The target is an AsnC family protein from Rhodobacterales, or possibly one domain of it, and the binder is a nanobody.

Target sequence: MTCVFIQIRCAPGKTYQVADALSLKEVHSEMYSTSGDFDLLLKIYVPEGKDVGRYINELIGPIEGIQRTLTTLTFSAF

Starting nanobody: EVQLVESGGGLVQPGGSLRLSCTASGMKSDNYDMGWYRQAPGNQRELAATIYNDGDTDYADSVKGRFTISRDKNTVYLQMNSLKPEDTAVYYCHLDLLIRGYEYETYWGQGTQVTVSS

Predicted complex (target, then binder):
Amino acid sequence: MTCVFIQIRCAPGKTYQVADALSLKEVHSEMYSTSGDFDLLLKIYVPEGKDVGRYINELIGPIEGIQRTLTTLTFSAF
Amino acid sequence: EVQLVESGGGLVQPGGSLRLSCTASGMKSDNYDMGWYRQAPGNQRELAATIYNDGDTDYADSVKGRFTISRDKNTVYLQMNSLKPEDTAVYYCHLDLLIRGYEYETYWGQGTQVTVSS
């Protein structure tokens, strides 16, 4: 399993709606609302052998209200 | 500002065909994926087909062999053959613009209704 973080910017007024839709997917290990240029931060694990970009797009692409995503790969835990 | 203009929806009998098109404008780069999602009443949006910037395609299992996605520069097409009543939905054009690395901006069209009914 590969750990990745996803920051999500939602359309105005859509953050809770997006968070609810993401919770129904039941794939995140942690999810937080955040300040700054993004509204949500997700921690997820990607199965080994999966293309990270496509896995994430398939998972969250159907969700209405998402304007921008930024995925951060991780290499080592300290 | 990125804009997506869709056309081609309508009413068709089972077994018929339709061709959807979507033209994108306003992108600051050529680095984007395009596709089609659909939403039937009472359901969540689901992927129908995607064509990636590198030309690879991906299809939902329910449309494989019947739908073909293709792209000519900034216009994406969805050829829908052997249409079934379960294909009835609003079809949304979708564009993911790569900003950098793994950062994307997502855009949607207004949707076009496809109705398969006798």

The site centres on a target strand running from Q67 to L73, with R9, a helix carrying N57, I60 and G61, and a loop carrying P62, E64 and I66 nearby. At the start, nanobody CDR3 residues Y102, Y104 and T106 pair backbone to backbone with this strand, while E103 and E105 form salt bridges to target R68. Framework residues Y37 and R45 meet the helix and loop, and CDR2 lies by target R54 and E58.

Numbering is sequential along each chain and follows no antibody scheme. Every structure and binding change here is computed, and none has been measured. Each mutant is compared with the working design, the best one so far.

## Mutant 1: Y102N

What does Y102N, in CDR3, do to binding? Predicted binding is essentially unaltered. The tyrosine packs against target T71 and L73. Asparagine loses L73, but keeps the backbone pairing with T71 and adds a hydrogen bond to that residue's backbone. The ring appears dispensable, and the starting sequence remains the working design.

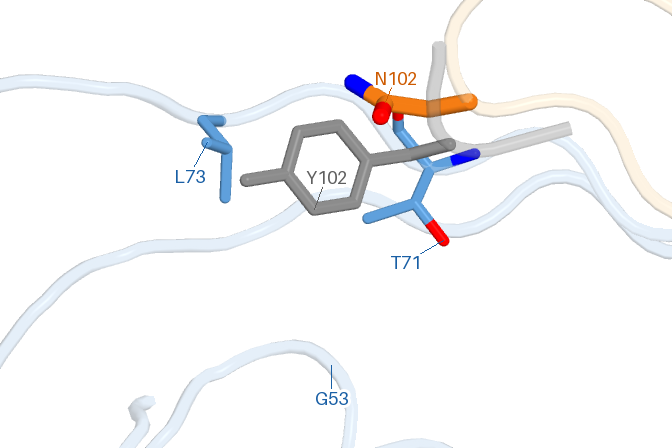
Y102N beside target G53, T71 and L73, with the old side chain gray, the new one orange and target residues blue. In every panel, a dashed line is a polar contact in that particular model; the text goes by what most predictions agree on, which may be fewer bonds.

## Mutant 2: D56E

Is D56E, in CDR2, likely to hurt the interaction? No, it is predicted to stay about the same. Both acids form a salt bridge with target R54, and the longer glutamate also rests against it. The extra carbon preserves the charge pair without evident gain, so D56 stays.

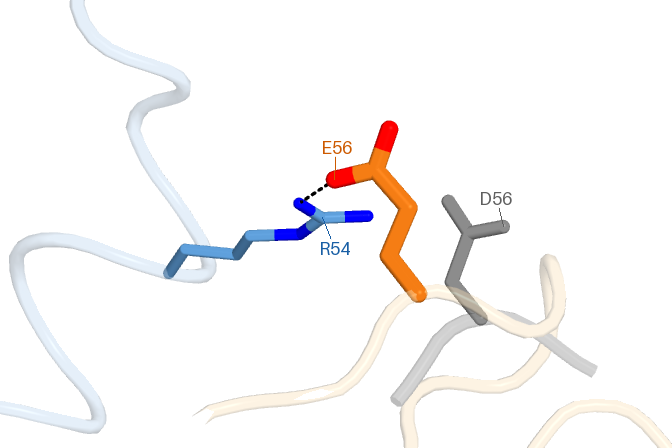
D56E with target R54.

## Mutant 3: Y52Q/D58R

How does Y52Q/D58R affect affinity? The model finds no discernible effect. In CDR2, Q52 gives up the tyrosine's packing on target R54. Binder D58 sits near a like charge, target E58, and arginine turns that into a salt bridge, but now lies against the equally positive target R54. Gains and losses may cancel, or this region may matter little. Neither replacement is kept.

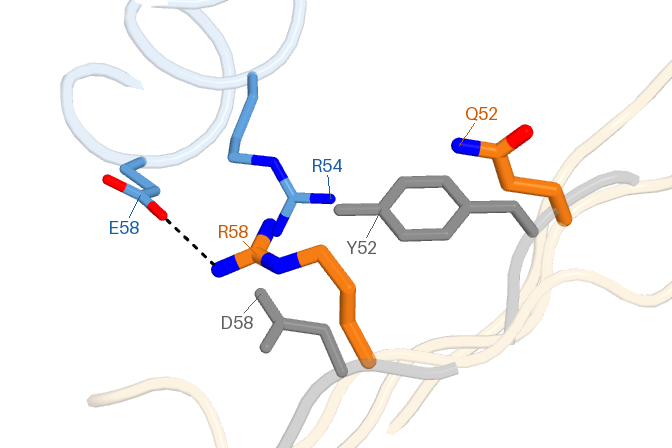
Y52Q/D58R with target R54 and E58.

## Mutant 4: Y102I/T106K

How would binding shift with Y102I/T106K? It is predicted to weaken. Both positions normally pair with the target strand, at T71 and Q67, but the model cannot place this mutant with confidence, so we have no new contacts to read. A lysine close to target R68 could be unwelcome, though we cannot separate its effect from the isoleucine's. Both are dropped.

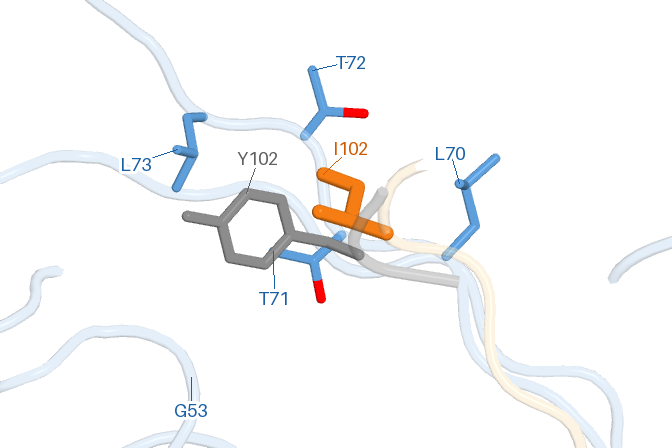
Y102I with target G53, L70, T71, T72 and L73.

## Mutant 5: D54N

In which direction does D54N push binding? In neither, according to the prediction. Binder D54, in CDR2, only grazes target R54, and the neutral asparagine makes no lasting contact. There seems little here to lose, and the working design is unchanged.

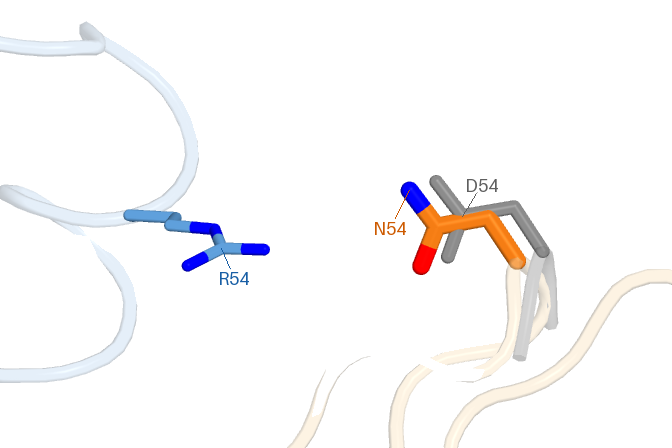
Binder replacement D54N with target R54.

## Mutant 6: G101E

What effect does G101E, in CDR3, have? Predicted binding improves greatly. Glycine has no stable contact with the target, and glutamate merely brushes target L70, so direct contacts do not explain the gain. Replacing a flexible glycine may steady the loop just before it pairs with the strand, or the negative charge may suit a surface bearing R9 and R68. G101E enters the working design.

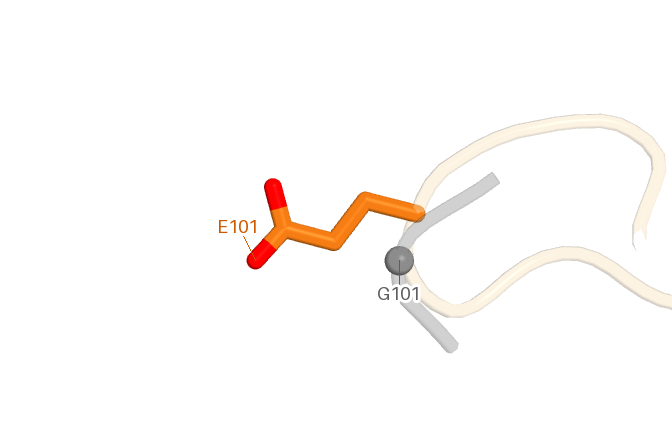
G101E, with no target residue close enough to be drawn.

## Mutant 7: K28T/T106D

Should we expect K28T/T106D to hurt? Yes, the model says it likely does. Position 28, in CDR1, has no lasting target contact with either side chain, and D106 keeps the threonine's backbone hydrogen bond to target Q67. The contacts thus leave the loss unexplained. An acid near the greasy target I66 may be costly, but K28T could also contribute. We keep neither.

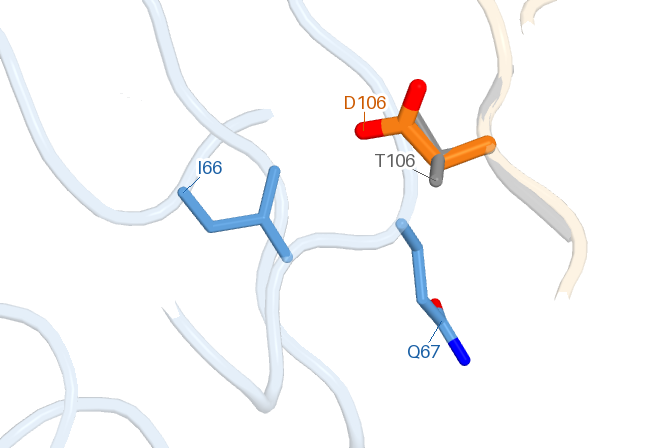
T106D with target I66 and Q67.

## Mutant 8: Y104Q

What happens to affinity with Y104Q? The computed affinity hardly changes. Glutamine retains the backbone pairing with target T69 and adds a hydrogen bond to target N57, while binder E103 stops packing on target R68. Backbone pairing does not require a ring, which may explain the tolerance. Y104 stays.

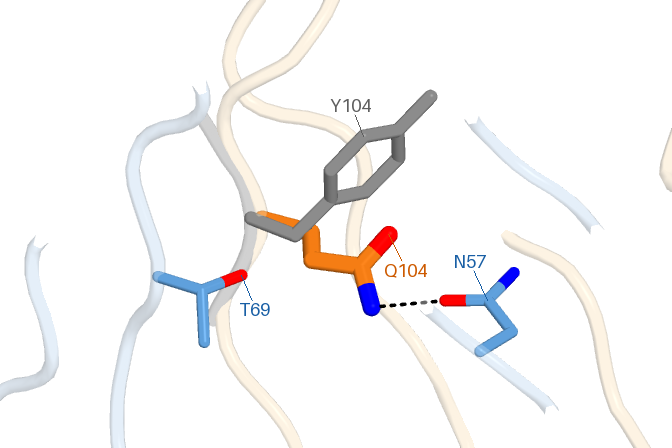
Y104Q with target N57 and T69.

## Mutant 9: Y102G/Y104H

How would binding respond to Y102G/Y104H? It would probably not shift, the model suggests. Glycine removes the packing on target T71 and L73, yet both new residues keep their backbone hydrogen bonds, to T71 and T69 respectively. Losing an entire side chain so cheaply suggests that the main chain does the work here. The pair is not adopted.

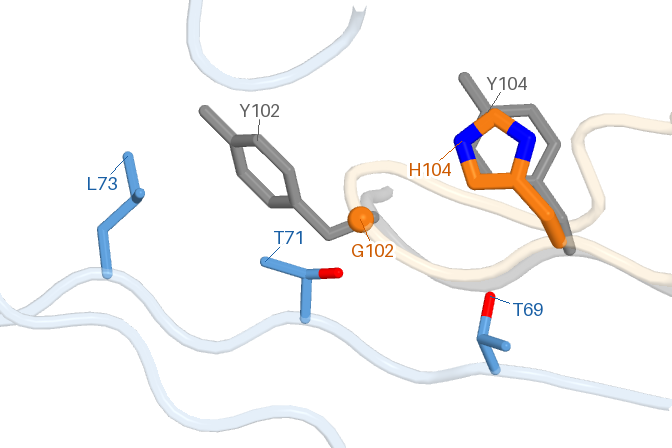
Y102G/Y104H with target T69, T71 and L73.

## Mutant 10: Y104R/E105D

Which way does Y104R/E105D move binding? Downward, in the prediction. R104 keeps the pairing with target T69 and gains a hydrogen bond to target N57. E105 bridges target R9 and R68, whereas the shorter aspartate holds only R68. Reduced reach may be the cost, or the added positive charge may be, and this mutant cannot tell us which. Both are discarded.

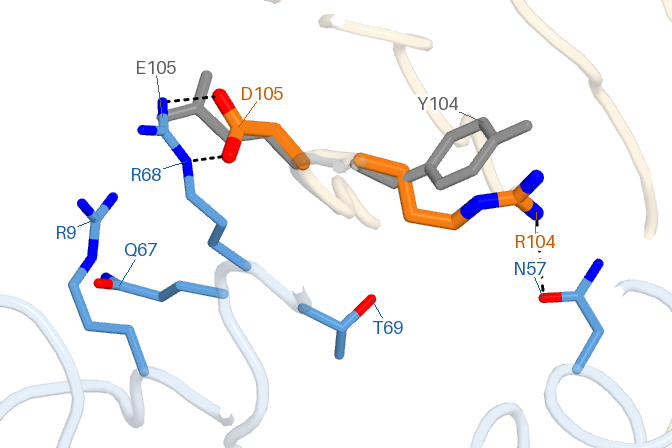
Y104R/E105D with target R9, N57, Q67, R68 and T69.

## Mutant 11: Y52D/Y102M

How should we characterise Y52D/Y102M? It leaves predicted binding much as it is. Flexible, nonpolar methionine reproduces the tyrosine's contacts with target T71 and L73. D52 loses the packing and hydrogen bond that Y52 makes with target R54 in the working design. Meanwhile binder D58 leaves target E58 and takes over the R54 salt bridge from binder D56. The CDR2 contacts look interchangeable, and the working design stands.

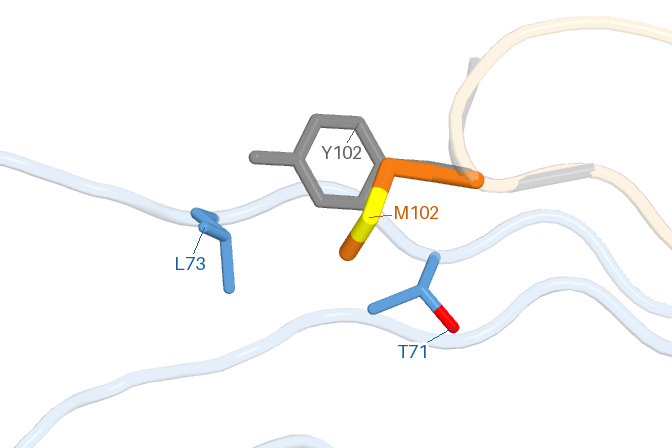
Y102M with target T71 and L73.

## Mutant 12: E101L/E105D

Is E101L/E105D likely to harm the interaction? Yes, it is predicted to. Leucine, like glutamate, only skims target L70, and D105 again keeps target R68 while losing R9. Both mutants containing E105D fare worse, which casts suspicion on the shorter acid, but this one also removes the charge at 101. We retain both glutamates.

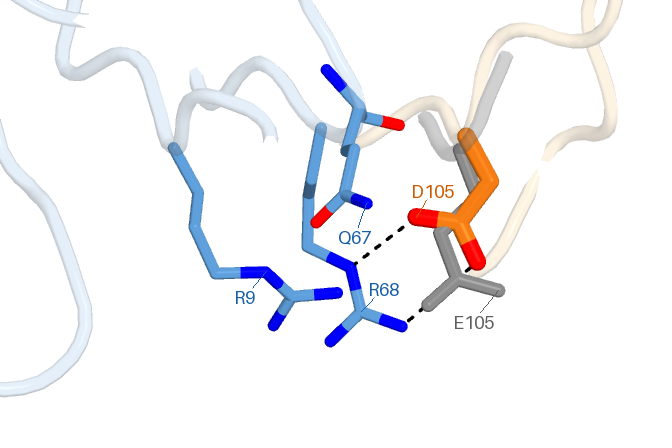
E105D with target R9, Q67 and R68.

## Mutant 13: Y102N/E105I

What does Y102N/E105I do to affinity? Computed affinity decreases. N102 keeps its hold on target T71 and loses L73. Isoleucine still lies against target R68 but cannot form a salt bridge with it or with R9. Since Y102N alone is neutral in the starting design, the missing charge at 105 is the likelier cause. Neither is carried forward.

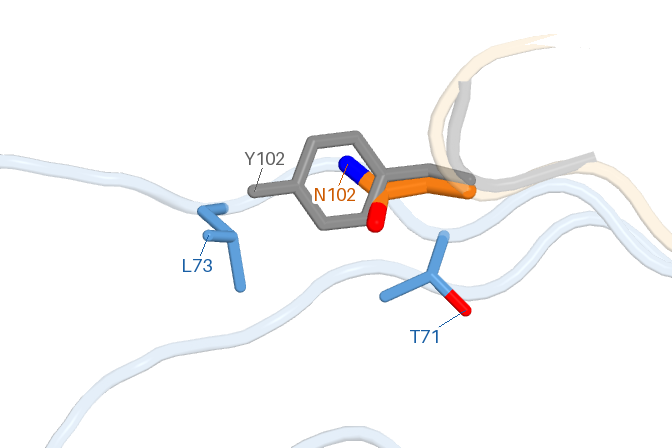
Y102N with target T71 and L73.

## Mutant 14: I99V/Y104H

How would binding change with I99V/Y104H, both in CDR3? It is predicted to strengthen. Valine grazes target R68 just as isoleucine does, and histidine preserves the backbone pairing with target T69. Binder E105 even loses its salt bridge to target R9, so that bridge appears optional. The contacts offer no explanation for the gain; perhaps the smaller side chains let the loop settle better. Neither replacement is tested alone, and both join the working design.

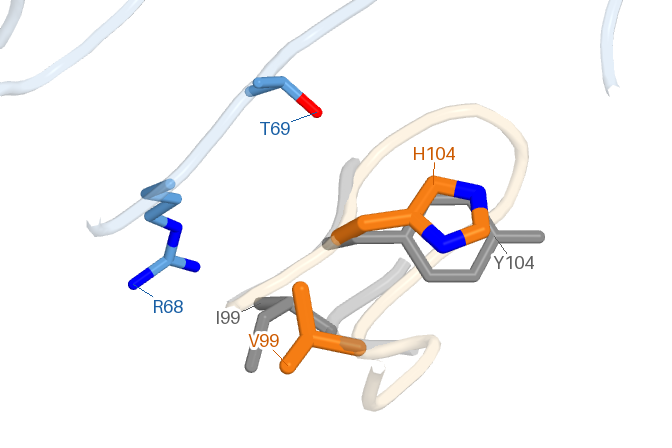
I99V/Y104H with target R68 and T69.

## Mutant 15: H94T/E105Y

In which direction does H94T/E105Y push binding? Sharply downward, as modelled. T94, at the base of CDR3, loses the histidine's light touch on target G61. Y105 abandons the salt bridge and packing with target R68 and rests on L70 instead.

The whole pose shifts. Binder E1 now pairs with target R68, and binder Q44 and R45 pack on target P62, while binder Y37 loses P62 and R45 loses target E64. This fits a role for E105 in holding the nanobody in position, although H94T may share the blame. Both are rejected.

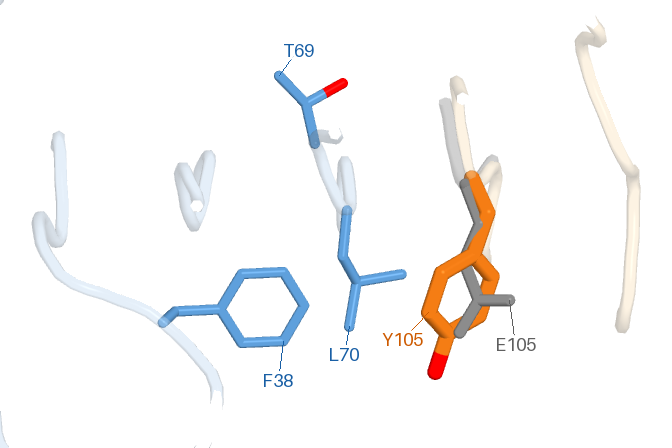
E105Y with target F38, T69 and L70, the old binder laid onto the new pose.

## Mutant 16: Y52H

What is the effect of Y52H? Predicted binding is about the same. The smaller ring loses the packing on target R54, and binder D58 no longer sits close to the like charge of target E58. As with glutamine and aspartate here, giving up the tyrosine's contact seems to cost little. Y52 remains.

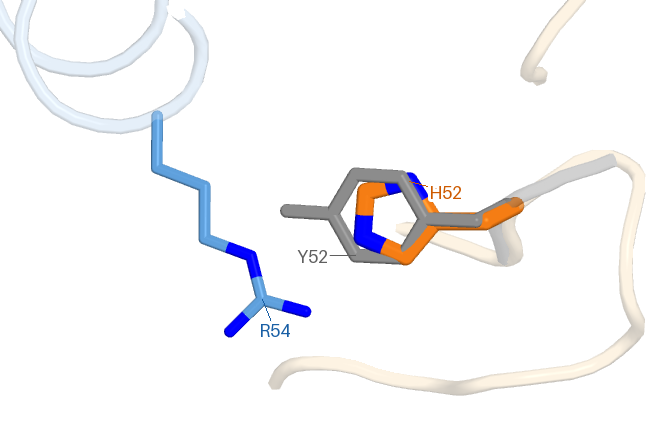
Y52H with target R54.

## Mutant 17: T106F

Would T106F be expected to hurt? No, it is predicted to help. Threonine offers only its backbone hydrogen bond to target Q67. Phenylalanine keeps that bond and packs against target I60, I66, R68 and T69. The ring probably covers a nonpolar patch between helix and strand, which would also fit the poorer showing of the mutants with lysine or aspartate here. T106F is kept.

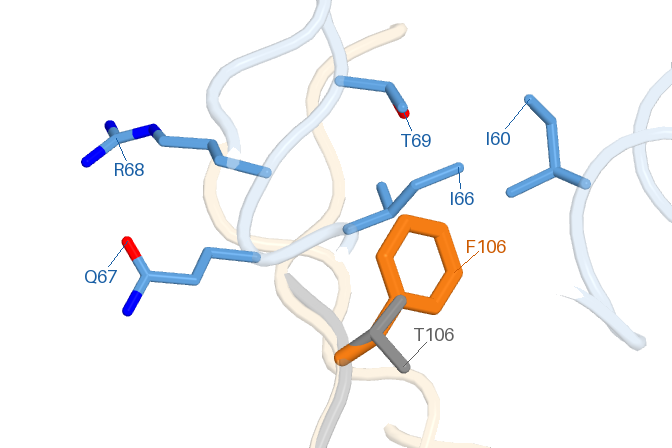
T106F with target I60, I66, Q67, R68 and T69.

## What the target asks of a binder

The best design is I99V/G101E/Y104H/T106F. It has a confidently modelled interface and is predicted to bind far better than the starting nanobody.

Final sequence: EVQLVESGGGLVQPGGSLRLSCTASGMKSDNYDMGWYRQAPGNQRELAATIYNDGDTDYADSVKGRFTISRDKNTVYLQMNSLKPEDTAVYYCHLDLLVREYEHEFYWGQGTQVTVSS

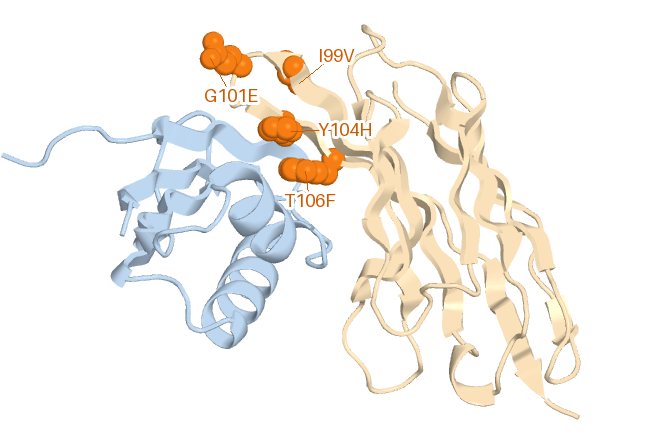
The final complex, with the target pale blue, the binder pale orange and side chains that differ from the start as orange spheres.

The predictions favor a CDR3 that pairs with the target strand, binder 102, 104 and 106 meeting target T71, T69 and Q67. Position 102 accepts varied side chains, and 104 accepts tyrosine, glutamine or histidine. Position 106 does best with an aromatic ring against target I60 and I66. Glutamate is favored over glycine at 101, and valine at 99 together with histidine at 104, for reasons the contacts do not reveal.

Glutamates at binder 103 and 105 complement target R68, while framework Y37 packs on target G61 and P62 and R45 bridges to target E64. Of these, only 105 is varied, so the case for the others rests on modelled contacts. The CDR2 replacements make little difference, and that loop has no steady contact in the final model.

The predictions argue against shortening or removing the acid at 105, and against a charge at 106, with the caution that each of those replacements is only seen alongside another.